The target is an Hpt domain-containing protein from Gammaproteobacteria.

Target sequence: MTDRFAQLKLKYTSTFAQKKQDLKSAWENKEMTVLENGLHKLAGSSGGYGFDELSVLCYQAMKLLDGYNPDNSNQLTEVLTQIFAILEKG

Starting nanobody, numbered sequentially along the chain: EVQLVESGGGLVQTGGSLRLSCTASGSNIESYRGGWYRQVPGTQYELVAGINRFGYITYEDSVKGRFTISRDNAKNTLYLQMNSLKPEDTGMYYCAGRFPGVPDDSWGQGTQVTVSS

All structures here, and all verdicts on whether a swap helps binding, are computed rather than measured.

Where does the Tyr56Arg mutant land relative to the starting design? The binder's Tyr56 sits in CDR2, with contacts unknown because the starting complex cannot be modelled reliably.

Result: Below it, by prediction. The mutant's placement is also uncertain, so no contact explains the drop, and Tyr56 stays.

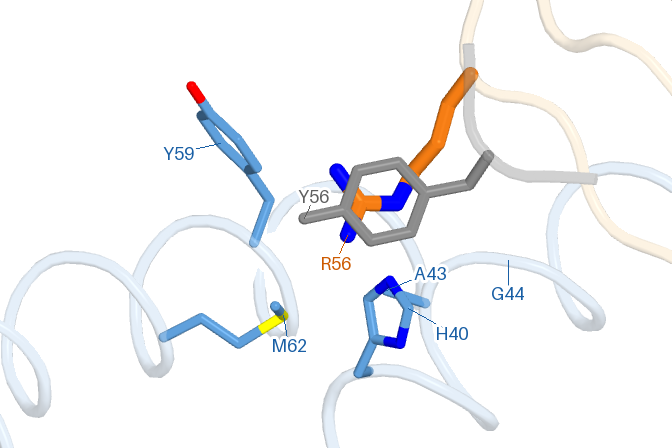
Tyr56Arg near target His40, Ala43 and Tyr59, with the old side chain gray, the new one orange and target residues blue. Each close-up shows one of several predicted models, with close polar atoms joined by dashes; only those that persist from model to model count as bonds in the text.

Is Arg33Tyr, in the binder's CDR1, harmful or helpful to the complex? The arginine likewise has no dependable contacts.

Result: Helpful, in the prediction. The binder now takes a definite position, with Tyr33 against target Gly47, Asp52 and Ser55. Glycine leaves the helix backbone exposed, and a flat ring probably covers it better than a flexible, charged chain. Tyr33 is carried forward.

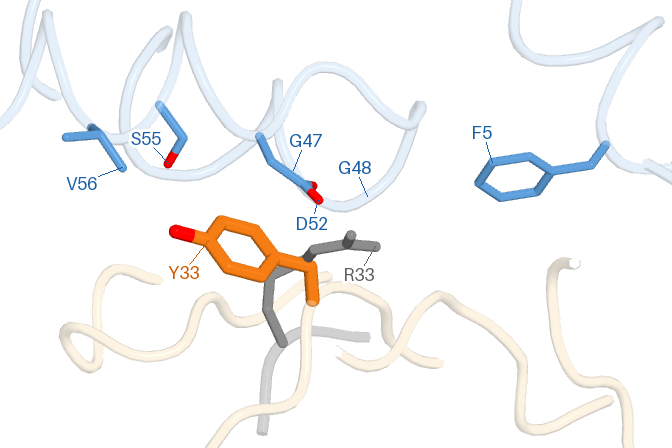
Arg33Tyr beside target Gly47, Asp52 and Ser55.

Suppose Asn52Thr and Arg98Val are introduced together: what happens to binding? In CDR2, binder Asn52 hydrogen-bonds to target Ser55 and the Ala43 backbone, while Arg98 in CDR3 rests on target Phe5 and Gly50.

Result: Little change is predicted, and neither swap is kept. Thr52 lies against target Gly44, Val98 only grazes Phe5, and binder Arg53 gains a salt bridge to target Asp52. Gains may offset losses, but the two swaps cannot be separated.

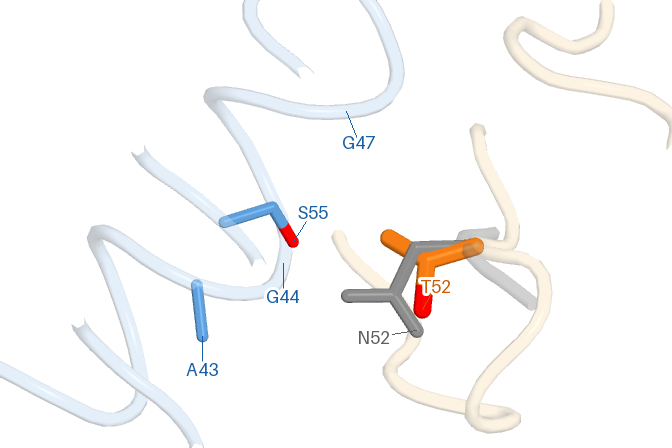
Asn52Thr among target Ala43, Gly44, Gly47 and Ser55.

Is Gly34Ile predicted to improve on the best design so far? This CDR1 glycine only brushes target Gly47 and Gly48.

Result: Yes, by a large margin, and Ile34 is kept. It makes no lasting target contact itself, but neighbouring Tyr33 gains target Gly48 and leaves Ser55. The isoleucine may work indirectly, steadying the base of the loop and seating the ring.

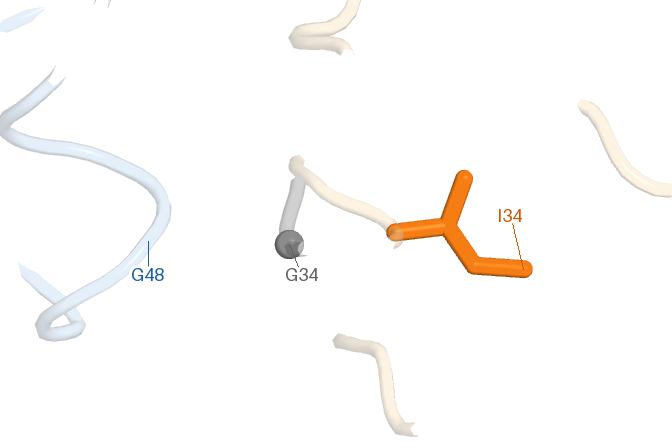
Gly34Ile with target Gly48.

Where does Arg53Phe land relative to the best design so far? The binder's Arg53, in CDR2, makes only glancing contact with target Val56.

Result: Below it, as modelled. Phe53 finds no stable partner on the target. A greasy ring left unburied may suit this edge position less than a polar chain does.

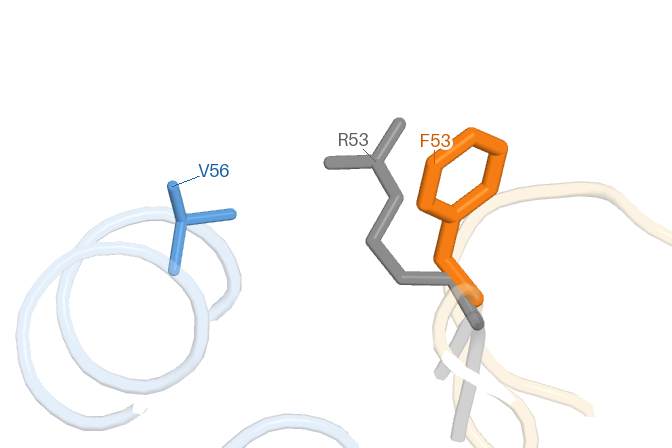
Arg53Phe near target Val56.

Is Asn52Tyr harmful or helpful? At this stage, binder Asn52 hydrogen-bonds to the backbone of target Ala43.

Result: Very harmful, the prediction says. Tyr52 reaches target Gly47, Ser55 and the Asp52 backbone, but binder Phe54 loses target Val56, and binder Tyr56 loses Ala43 and Gly44. The bulky ring seems to push its neighbours off the surface.

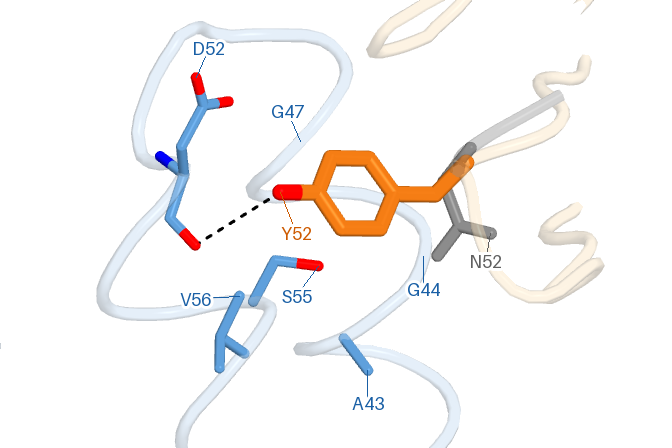
Asn52Tyr among target Ala43, Gly47, Asp52 and Ser55.

Suppose the binder takes both Tyr32Ser and Phe54Lys: how does binding respond? Tyr32 in CDR1 leans on target Asp52, and Phe54 in CDR2 covers target Val56 and Tyr59.

Result: It is expected to weaken sharply. Neither new residue holds on to the target, and binder Tyr56 slips off His40 and Ala43, despite new polar contacts elsewhere. Losing hydrophobic cover at position 54 is a plausible cause, though either swap could be responsible.

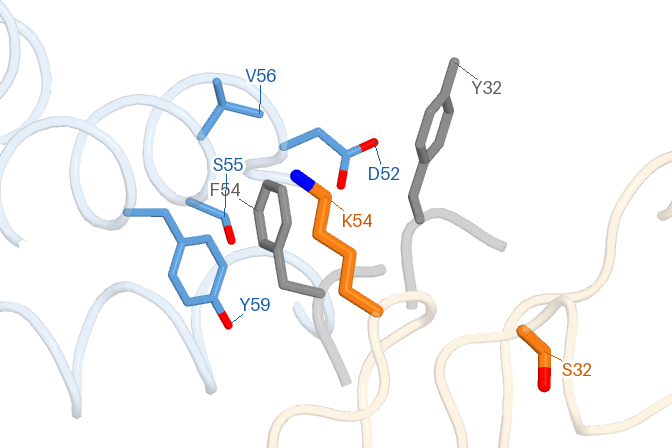
Phe54Lys and Tyr32Ser with target Asp52, Val56 and Tyr59.

Does pairing Tyr33Lys with Arg98Lys give a predicted improvement? Binder Tyr33 lies over target Gly47 and Gly48, while Arg98 touches target Phe5 and forms a salt bridge with Asp52.

Result: No, a large step backward. The complex can no longer be modelled reliably. Lysine keeps arginine's charge but offers no flat face to replace either the ring or the guanidinium group, which may matter at one position or both.

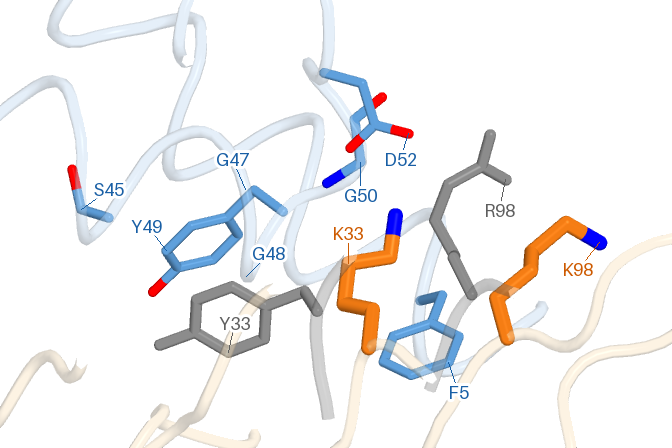
Tyr33Lys and Arg98Lys near target Phe5, Gly47, Gly48 and Asp52.

Where does Asn52Ile land against the best design so far? It replaces the binder side chain that bonds to the target's Ala43 backbone.

Result: Far below it, by computation. Ile52 touches target Gly47, but binder Thr58 loses its hydrogen bond to the Gly44 backbone and Arg98 leaves Phe5. Threonine also gave up the Ala43 bond yet was tolerated in an earlier double mutant, so this site probably wants something both small and polar.

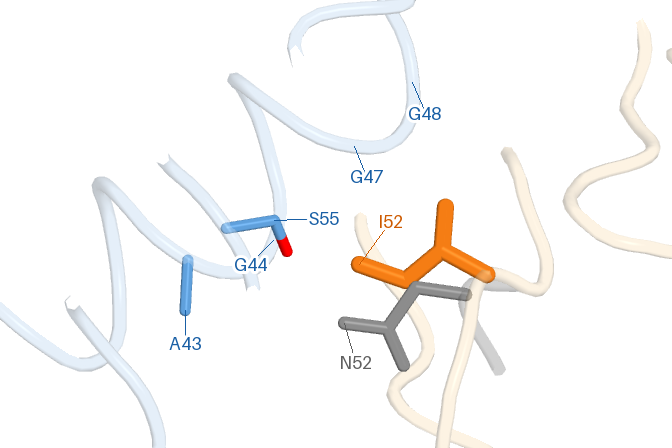
Asn52Ile beside target Ala43, Gly44 and Gly47.

Is Glu30Ile harmful or helpful? This CDR1 glutamate has no consistent contact with the target.

Result: Neither; it is predicted to be roughly neutral and is not kept. Ile30 also stays clear of the target, which likely explains why losing the charge matters so little.

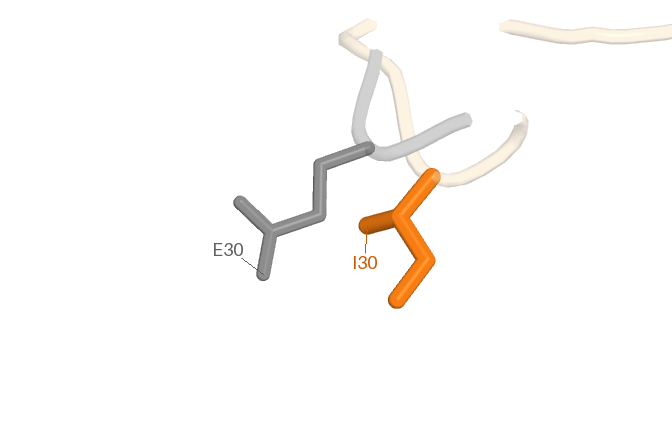
Glu30Ile, with no target residue close enough to be drawn.

Suppose Asp105Lys is introduced in CDR3: what becomes of binding? Binder Asp105 hydrogen-bonds to both the backbone and side chain of target Thr2, and also touches Phe5.

Result: It is predicted to weaken greatly. Lys105 retains only Phe5, while binder Asp104 loses its bond to target Met1, Trp107 leaves Leu8 and Arg98 leaves Phe5. Lysine cannot accept hydrogen bonds as aspartate does, which probably loosens the whole grip on the target's N-terminal end.

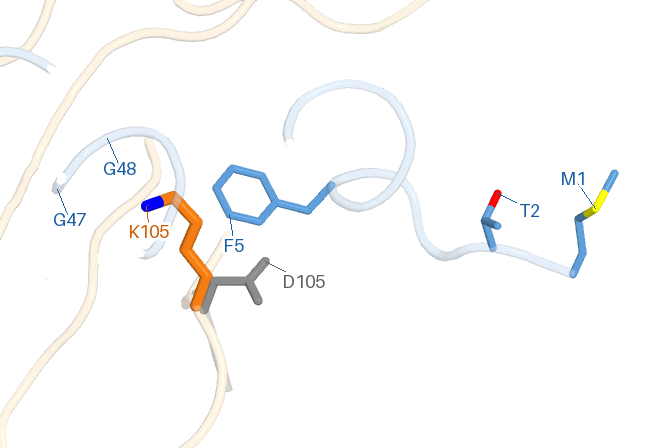
Asp105Lys near target Met1, Thr2 and Phe5.

Is Arg53Gln a predicted improvement on the best design so far? The binder's arginine still just skims target Val56.

Result: No, the two are roughly equal, and Arg53 stays. Gln53 skims Val56 too, and binder Arg98 gains a hydrogen bond to the target's Gly47 backbone. Set beside the phenylalanine mutant, this suggests that polarity matters more here than charge.

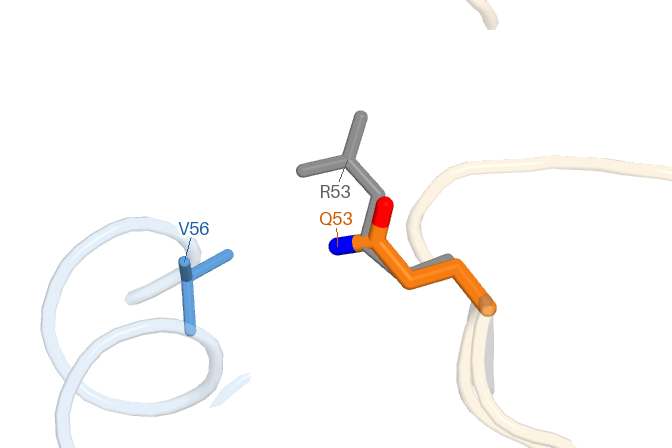
Arg53Gln near target Val56.

Where does Arg98Asn land? Binder Arg98 spans target Phe5 and Asp52, packing against the first and pairing its charge with the second.

Result: Below the best design so far, in the prediction. Asn98 bonds to the target's Gly47 backbone but gives up both old contacts, and binder Asp104 and Asp105 lose their bonds to Met1 and Thr2. Arginine's reach and charge seem to help hold CDR3 in place. Valine's neutral showing came with a second swap, before this salt bridge had formed.

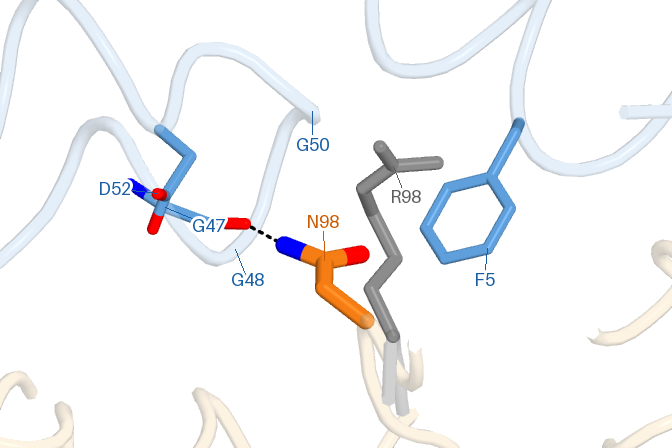
Arg98Asn among target Phe5, Gly47 and Asp52.

Are Tyr32Pro and Tyr33Phe together harmful or helpful? Binder Tyr32 rests against target Asp52, and Tyr33 against Gly47 and Gly48.

Result: Helpful, as modelled, and both are carried forward. Phe33 covers the same glycines, Pro32 hardly reaches Asp52, and binder Thr58 trades its hydrogen bond to target Gly44 for packing. These contacts do not explain the gain. Proline may stiffen CDR1, or the hydroxyl at 33 may have been a burden, but neither swap is tested alone.

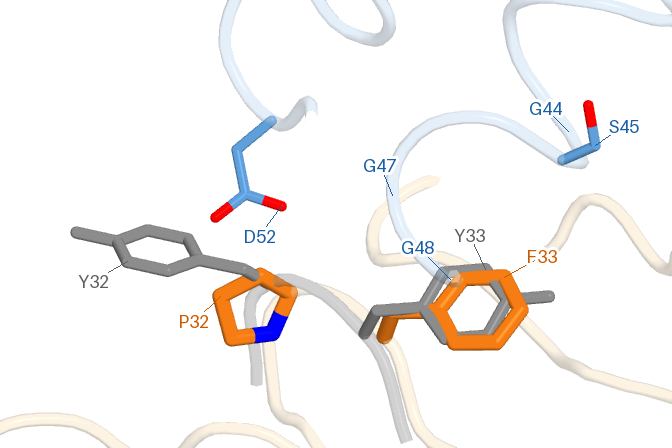
Tyr33Phe and Tyr32Pro with target Gly47, Gly48 and Asp52.

Suppose Tyr56Phe is introduced: what happens to binding? Binder Tyr56 nestles among target His40, Ala43, Gly44, Tyr59 and Met62.

Result: Little change is expected, so Tyr56 stays. Phe56 touches the same residues, suggesting that the ring does the work and the hydroxyl is dispensable.

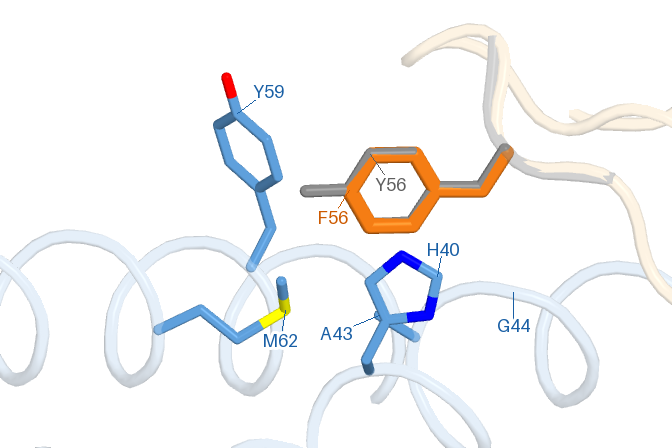
Tyr56Phe among target His40, Ala43, Gly44, Tyr59 and Met62.

Is Phe33Asn predicted to improve on the best design so far? The binder's ring currently lies across target Gly47 and Gly48.

Result: No, it is a large step backward. Asn33 hydrogen-bonds to target Asp52 and the Gly47 backbone but uncovers Gly48, while binder Phe54 loses Tyr59 and Tyr56 loses Ala43. New polar bonds apparently cannot replace a flat ring on this patch.

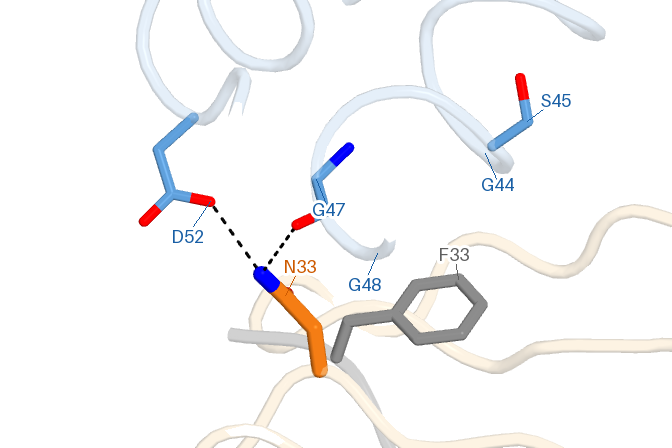
Phe33Asn beside target Gly47, Gly48 and Asp52.

The best design overall carries Tyr32Pro, Arg33Phe and Gly34Ile. It is predicted to bind far better than the start, with moderate confidence in the modelled interface.

Final sequence: EVQLVESGGGLVQTGGSLRLSCTASGSNIESPFIGWYRQVPGTQYELVAGINRFGYITYEDSVKGRFTISRDNAKNTLYLQMNSLKPEDTGMYYCAGRFPGVPDDSWGQGTQVTVSS

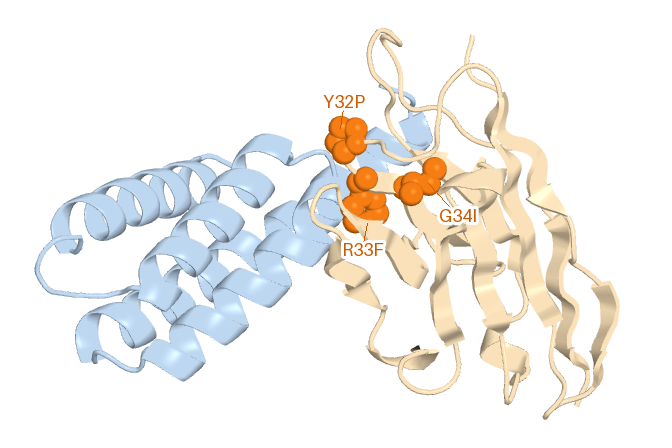
The whole final complex, with the target pale blue, the binder pale orange and the side chains that differ from the start as orange spheres.

What, then, does this target want from a binder? The predictions favor an aromatic ring at binder position 33 over target Gly47 and Gly48, with isoleucine rather than glycine next door at 34. In CDR2, they favor a small polar residue at 52 and a ring at 56 against the surface formed by target His40, Ala43, Gly44, Tyr59 and Met62. Binder Phe54, on target Val56 and Tyr59, also looks worth keeping.

In CDR3, they favor Arg98 bridging target Phe5 and Asp52, and Asp105 bonding to target Thr2. Binder Asp104 on target Met1, Thr58 on Gly44 and Ser45, and framework residues Tyr37, Tyr45, Leu47 and Trp107 around target Arg4, Leu8, Gly48 and Tyr49 complete the modelled interface, though none was varied.

Binder position 30 appears tolerant, and 53 accepts either arginine or glutamine. The predictions argue against large or hydrophobic side chains at 52, phenylalanine at 53, asparagine at 98, lysine at 105, and trading the rings at 33 or 56 for charged or small polar side chains.